The binder covers a surface of elongation factor Tu made of β-strands and the loops beside them, where exposed hydrophobic side chains lie among charged ones.

Target sequence: MDKPFLMPIEDVFSISGRGTVVTGRVERGIVKVGEELEIIGIRPTTKTTCTGVEMFRKLLDQGQAGDNIGALLRGVDREGVERGQVLAKPGTVKPHKKFVAEAYILTKDEGGRHTPFFTNYRPQFYFRTTDVTGIVSLPEGTEMVMPGDNITVDVELIVPIAMEEKLRFAIREGGRRSMSS

The starting design is a helical minibinder of 94 residues: DLDEEFLEELEGLDLDPERIRRFREYARERGLEFAIKQTLLDFLEDESDDEVKGAFSFIVFTASFFKRRGLDRQLREFREVVREANEEYERRRQ

Modelled complex:
């Protein structure tokens, strides 16, 4: 109740003439039937209205943190929303394309890299429910990063992602996780 | 058997027993994917408020069923099944 609503979008379905269903797990806050929401990330932010909530085979008036729900959204076509975006209380979450992250680089024994990497490394970043390509820049004076290191890096993604301070993410290379935040 | 597991969980939904009976018939005749599509069409053709909520519940249930079992291909195919059902429904309304 104290935190504004946020739910990462996993799946999207359209019901002809009735709206679009998105599924996900509520990360924080509460959504109530009738509330205005924003769809944030990847694309320009849009607004919608929640007209239904479903959980555990029950229609509900609301969904709250920890719930796996379906939310029925009015005025959004299937093509207007996608996995990787978030559904949130208006004005409370912003998309970001550039950020600074602290990361631990997994060792080979931990399922990570065998070799170092250098500035301009272009991995896939996994945020909540989707992968996004981004470019990693190392701090001035750092030439390479070794498995097992903790390091602060600058990242620029190819699309904006809804994020906040301390959002956790994973980095993948060809389907492998290579570091974590 | 995946079909039987789906049916067992579907029977736990608070749906019209007639829809569950029809679903079972569709699945026996043409398999699970056909049954899902035809059931969606049946929901779409009934525009009552109760059946709108039924379609919503059925979609959430079906997506959850495939997701909990890690059936990613079936979940991707389900998205296409929903699209196909919408298109067929709109075509029938002409």
């Amino acid at each position: 109740m104290d935190k504004p609503f946020l739910m990462p979008i996993e799946d999207v379905f359209s019901i002809s003439g009735r709206g679009t269903v998105v599924t996900g797990r509520v990360e924080r806050g509460i959504v109530k039937v009738g509330e205005e929401l924003e769809i944030i990330g990847i694309r320009p932010t849009t607004k919608t209205t929640c007209t239904g909530v479903e959980m555990f085979r029950k229609l509900l008036d609301q969904g709250q943190a920890g719930d796996n729900i379906g939310a029925l959204l009015r005025g959004v076509d299937r093509e207007g929303v996608e996995r990787g975006q978030v559904l949130a209380k208006p004005g409370t979450v912003k998309p970001h394309k550039k950020f600074v992250a602290e990361a631990y680089i997994l060792t080979k024994d931990e399922g990570g890299r065998h070799t170092p990497f250098f500035t301009n490394y272009r991995p896939q970043f996994y945020f909540r429910t989707t992968d996004v390509t981004g470019i990693v820049s190392l701090p001035e004076g750092t030439e390479m990063v070794m498995p097992g290191d903790n390091i602060t890096v600058d990242v620029e993604l190819i699309v904006p992602i809804a994020m906040e301070e301390k959002l956790r993410f994973a980095i993948r290379e060809g389907g492998r996780r290579s570091m974590s935040s | 058997d995946l079909d039987e597991e789906f049916l067992e969980e579907l029977e736990g939904l608070d749906l019209d027993p007639e829809r569950i009976r029809r679903f079972r018939e569709y699945a026996r005749e043409r398999g699970l994917e056909f049954a899902i599509k035809q059931t969606l069409l049946d929901f779409l053709e009934d525009e009552s408020d109760d059946e709108v909520k039924g379609a919503f519940s059925f979609i959430v249930f079906t997506a959850s069923f495939f997701k909990r079992r890690g059936l990613d291909r079936q979940l991707r195919e389900f998205r296409e099944v929903v699209r196909e059902a919408n298109e067929e429904y709109e075509r029938r309304r002409q």

All structures here are computed, and every outcome is an assessment of the modelled interface rather than a measurement. Each round makes swaps in the parent sequence, the best design up to that point. Residues belong to the binder unless marked as the target's.

Round 1 makes A55I and I59F in helix 4, where A55 grazes target I15 and I59 rests on target F13 and I15. Predicted affinity decreases. I55 now meets target I15 and F59 also reaches target V21, but N86 stops packing against target S16. The extra bulk may disturb the fit nearby.

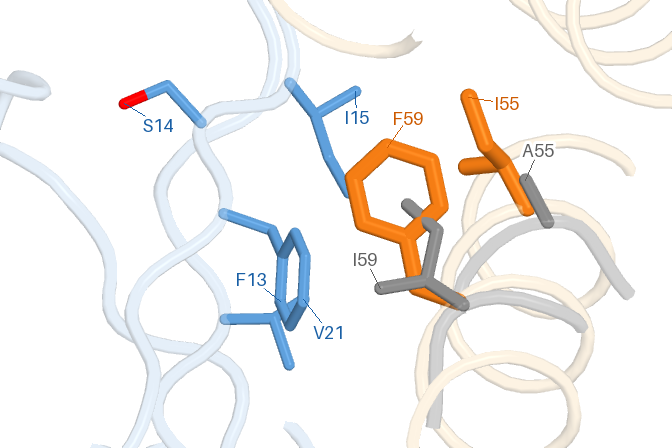
I59F and A55I beside target F13, I15 and V21, with old side chains gray, new ones orange and target residues blue. In every panel, a dashed line is a polar contact in that particular model; the discussion ignores those that don't recur across predictions.

Round 2 combines E9P in helix 1 with R79N and V82I in helix 5. E9 and R79 form salt bridges with target R57 and D11 respectively, while R79 and V82 both touch target F13. The set is predicted to be damaging. Packing on target F13 survives, but both bridges disappear, which is the likely cost. Proline may also distort helix 1.

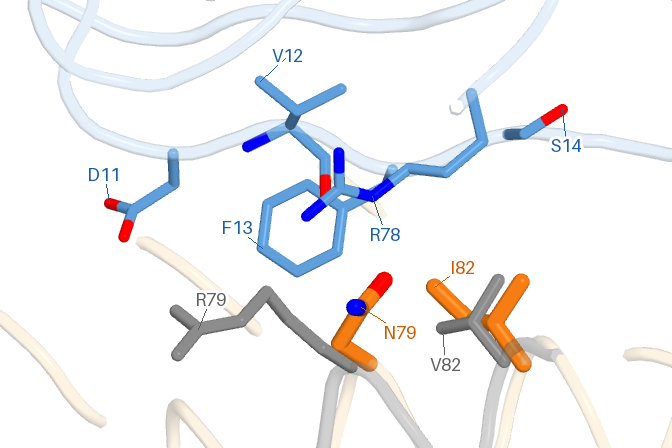
R79N and V82I near target D11 and F13.

Round 3 tries G12Y, L44N and K67M. G12 skims target R57, the L44 backbone hydrogen-bonds to target R18, and K67 pairs with target E10 and D11. Predicted affinity falls. Y12 lies against target R57 and N44 bonds to target S16 and R18, but uncharged M67 gives up the salt bridges, a loss that may outweigh those gains.

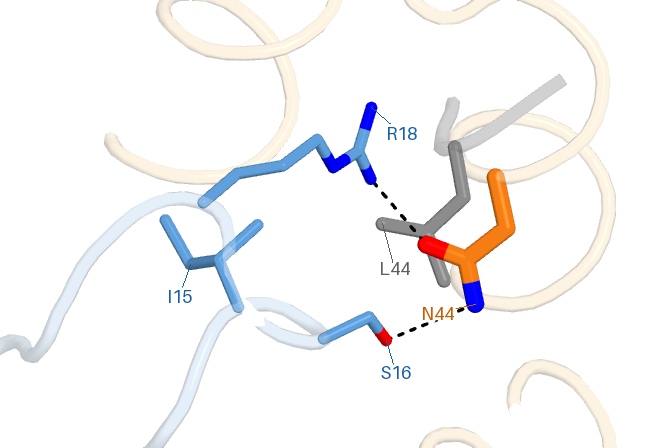
L44N with target I15, S16 and R18.

Round 4 introduces F56E and N86Q. F56, in helix 4, sits among target V21, G52, V53, E54, L59, G70, A71 and L72, while N86, in helix 5, bonds to the backbone of target S14 and S16. The pair is predicted to be severely deleterious. No reliable binding arrangement emerges, so new contacts cannot be assigned. Putting a carboxylate on a largely nonpolar patch, beside target E54, is a plausible cause.

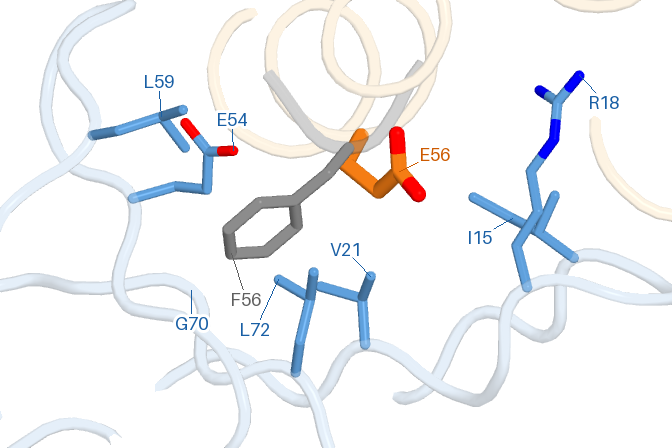
F56E among target V21, E54, L59 and L72.

Round 5 brings F43L, I59Q and E90L. F43 brushes target R18, I59 contacts target F13 and I15, and E90 hydrogen-bonds to target S16. Modelled affinity decreases. L43 has no lasting contact, L90 leans on target S16, and Q59 exchanges its packing for a bond to the backbone of target S14. That bond may be poor compensation for uncovering hydrophobic surface.

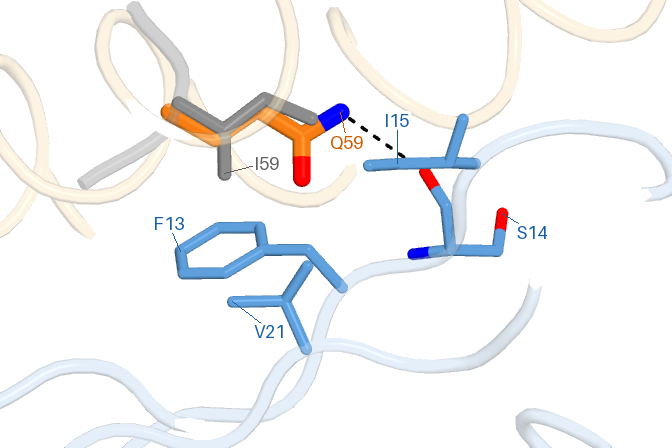
I59Q beside target F13, S14 and I15.

Round 6 pairs L13D, at a loop residue lying against target R57, with N86T, at the residue that bonds to the backbone of target S14 and S16. The result is predicted to be neutral, and the parent sequence stays. D13 makes only glancing contact, T86 packs against target I15 and S16, and the backbone bonds from L44 and D46 to target R18 vanish. Threonine's packing may offset some of these losses.

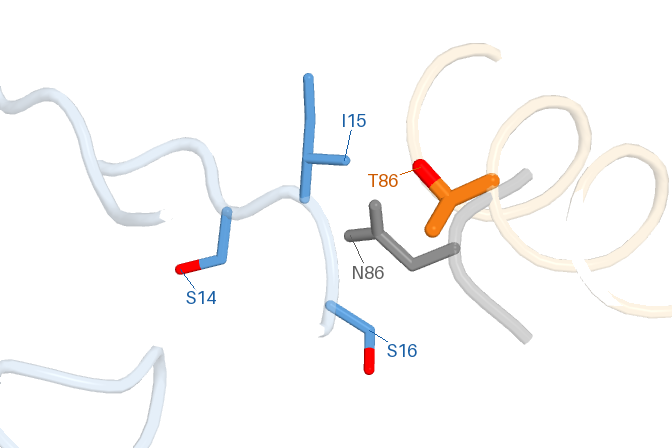
N86T alongside target S14, I15 and S16.

Round 7 makes L44V and I59V, shortening residues that meet target R18 through the backbone and target F13 and I15 through packing, respectively. These swaps are predicted to be deleterious. V44 loses the hydrogen bond and scarcely reaches target I15 and R18, while V59 keeps the same partners. The missing bond or a looser fit could be responsible.

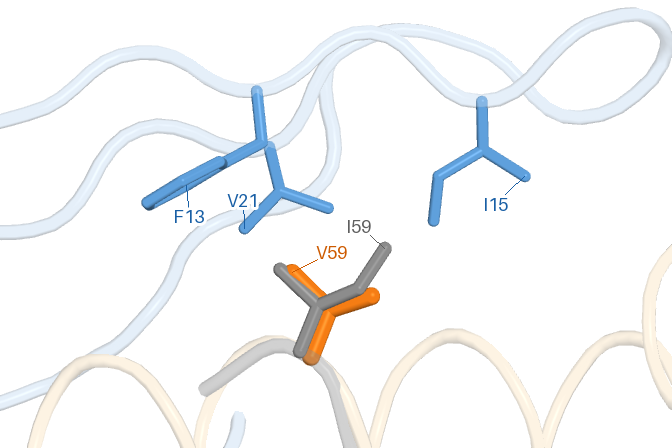
I59V facing target F13, I15 and V21.

Round 8 tests L44D in helix 3 with N86Q. L44 offers target R18 a backbone bond, and N86 engages target S14 and S16. Predicted affinity increases, and both swaps enter the parent sequence. D44 forms a salt bridge with target R18 and a hydrogen bond with target S16, while Q86 bonds to target S14. An acid probably suits this polar, positively charged loop, although neither swap is tested alone.

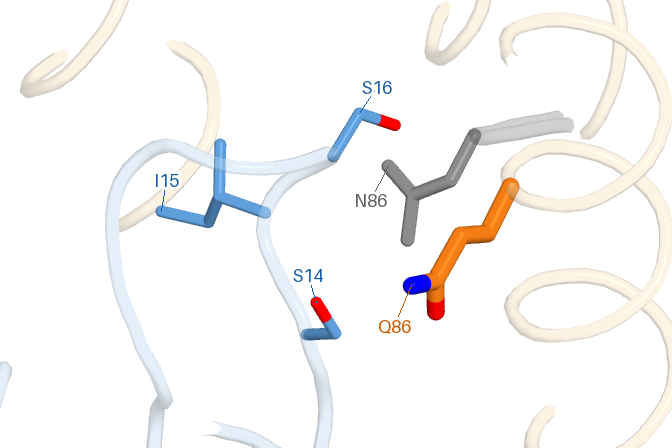
N86Q next to target S14, I15 and S16.

Round 9 applies E9A and F43S. E9 holds target R57 by a salt bridge and a backbone bond, and in the current parent sequence the F43 backbone bonds to target R18. Computed affinity drops. Both replacements keep only faint contact with their arginines, and new packing by F61, S64 and R68 against the target's own F56 apparently cannot compensate.

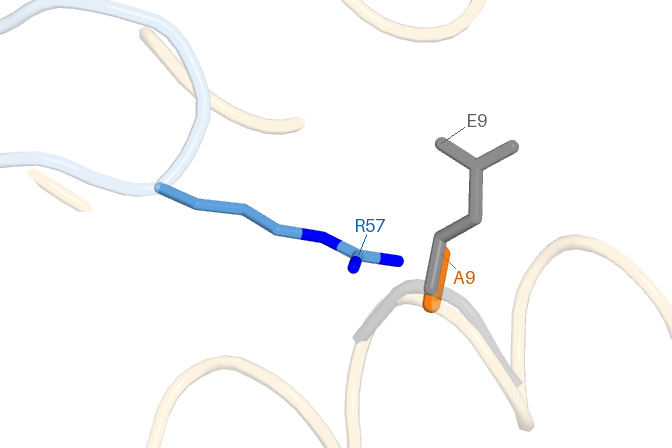
E9A opposite target R57.

Round 10 makes D44L, D46S and V52L. All three old residues meet target R18: D44 by charge, D46 by its backbone and V52 by packing. The combination is predicted to be damaging. L44 and L52 reach target I15, but S46 disengages and binder F56 shifts off target G52 and V53. Losing the polar links to target R18 probably costs more than the added packing returns.

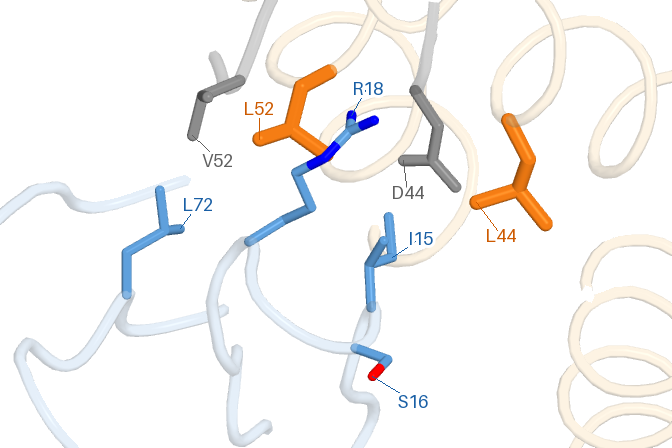
V52L and D44L around target I15, S16, R18 and L72.

Round 11 introduces D46W and R79Y. The backbone of loop residue D46 bonds to target R18, and R79 bridges to target D11 while touching target F13. Predicted affinity decreases. W46 settles on target S16 and G17, and Y79 retains target F13 and hydrogen-bonds to target D11. A neutral bond may be a weak substitute for the charge pair, and D44 also loses its bond to target S16.

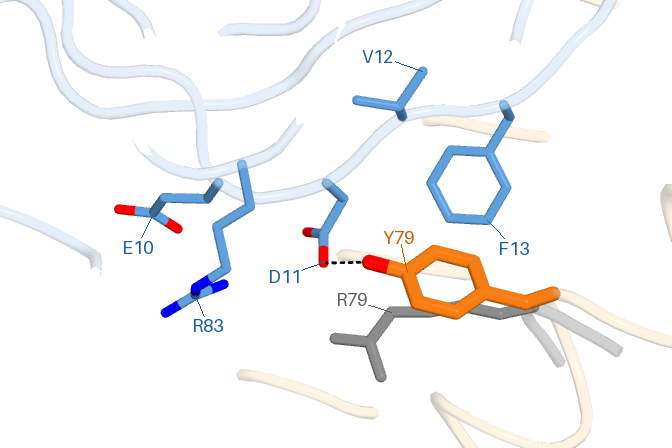
R79Y near target E10, D11 and F13.

Round 12 alters three residues that surround target F13, through I59T, F78L and R79Q; R79 also pairs with target D11. The predicted effect is deleterious. Each replacement still touches the ring, but Q79 makes no salt bridge. That loss, or smaller and more polar cover for the ring, may explain the result, even though K67 gains a bridge to target D11.

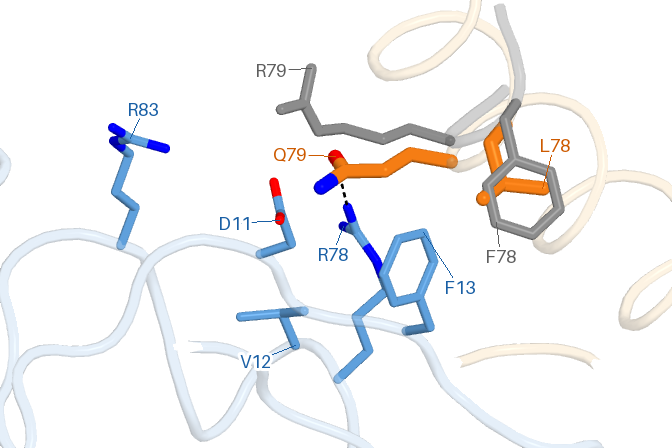
R79Q and F78L by target D11 and F13.

Round 13 combines D44L, D46E and F56L. The two aspartates engage target R18, and F56 spreads across the target's strands. Predicted affinity decreases sharply. L56 no longer reaches target L59, G70, A71 or L72, L44 has only a backbone bond to target R18, and E46 finds no stable partner. Leucine probably cannot cover what the flat ring covers, and the lost salt bridge may add to the cost.

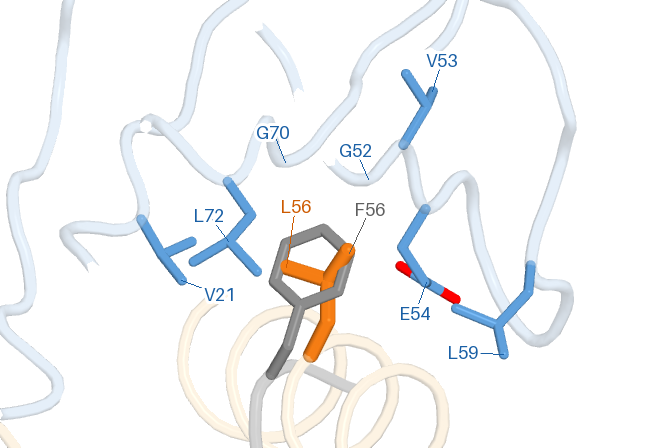
F56L amid target V21, G52, L59, G70 and L72.

Round 14 tries V52L and Q86N, where V52 rests on target R18 and Q86 bonds to target S14. The pair is predicted to be beneficial and is carried forward. L52 spans target I15, R18 and L72, and N86 regains its bonds to the backbone of target S14 and S16. Leucine seems to fill the space more fully, which suggests that the decline in round 10 owes more to the accompanying swaps.

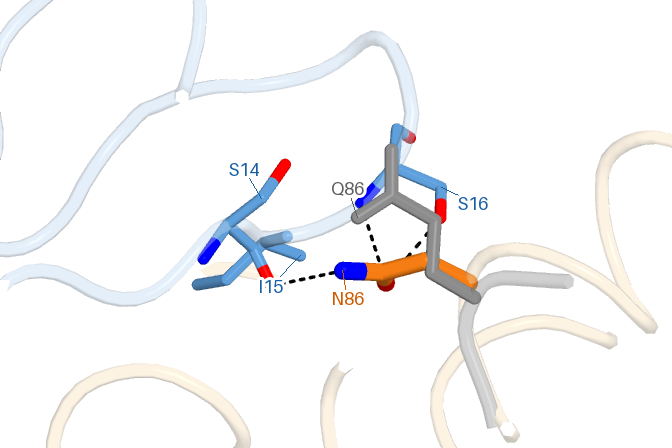
Q86N with target S14, I15 and S16.

Round 15 makes E47A in a loop and F61M in helix 4, residues that now lie against target R18 and R57 respectively. Modelled affinity declines. A47 loses its contact, M61 hardly reaches its arginine, and the bridge from D44 to target R18 breaks. E47 may help to position that arginine in this parent sequence.

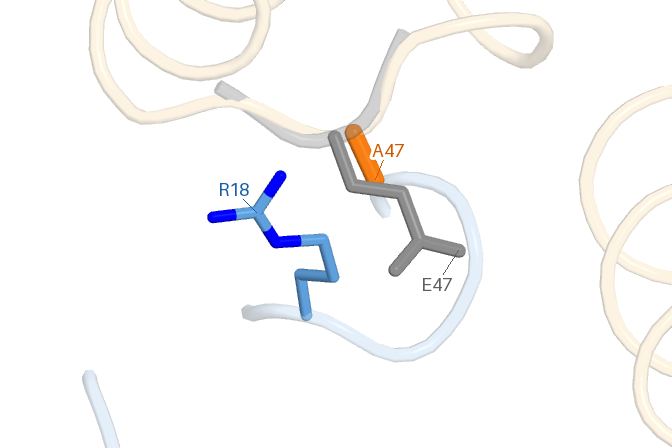
E47A beside target R18.

Round 16 brings S57L, S64R and R83E. In helix 4, S57 hydrogen-bonds to target E54 and S64 touches target F56, while binder R83 in helix 5 has no regular partner. The set is predicted to be advantageous and is kept. L57 packs against target E54, K58 and L59. R64 forms a salt bridge with target E54 and bonds to the backbone of target N68 and I69, and E83 just grazes target R78. The longer helix 4 side chains probably reach surface that the serines cannot, though the three contributions are not separated.

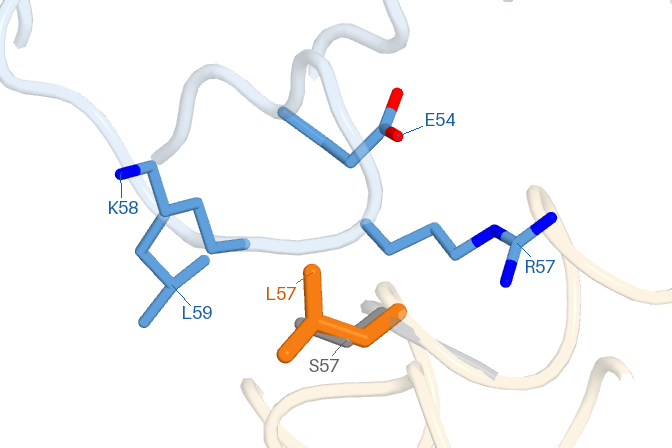
S57L against target E54, R57, K58 and L59.

The best design overall carries L44D, V52L, S57L, S64R and R83E, has a confidently modelled interface, and is predicted to bind far better than the start: DLDEEFLEELEGLDLDPERIRRFREYARERGLEFAIKQTLLDFDEDESDDELKGAFLFIVFTARFFKRRGLDRQLREFREVVEEANEEYERRRQ

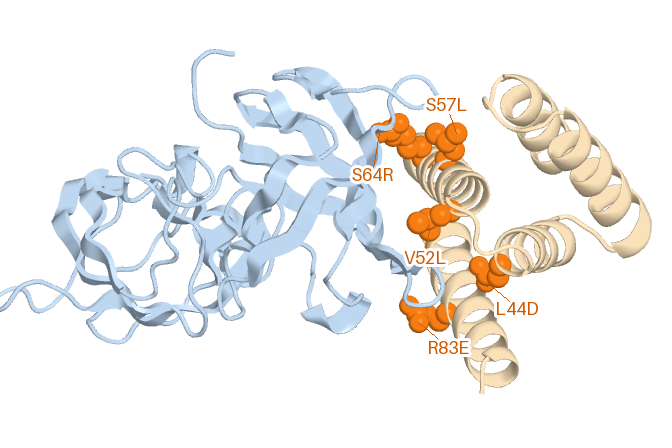
The whole final complex, with the target pale blue, the binder pale orange and side chains that differ from the start as orange spheres.

Against this target, the predictions favor a hydrophobic face on helix 4 with polar partners around it. Because the swaps come in groups, each preference is an inference. At the centre, the flat ring of binder F56 covers the patch around target G52 and G70, flanked by leucines at 52 and 57. I59 suits target F13 and I15, and A63, F78 and V82 further enclose target F13.

Around the edge, the predictions favor complementary charges: E9 for target R57, D44 for target R18, R64 for target E54, K67 for target E10 and D11, and R79 for target D11. Asparagine at 86 fits the backbone of target S14 and S16, though this position appears more forgiving, with threonine and glutamine tolerated in some combinations.

The changes to avoid are those that replace the F56 ring, which accompany both of the largest predicted losses, those that neutralize the salt bridges, and those that make position 59 larger, smaller or polar. Added hydrophobic contact tends to be favored only when the charge pairs survive.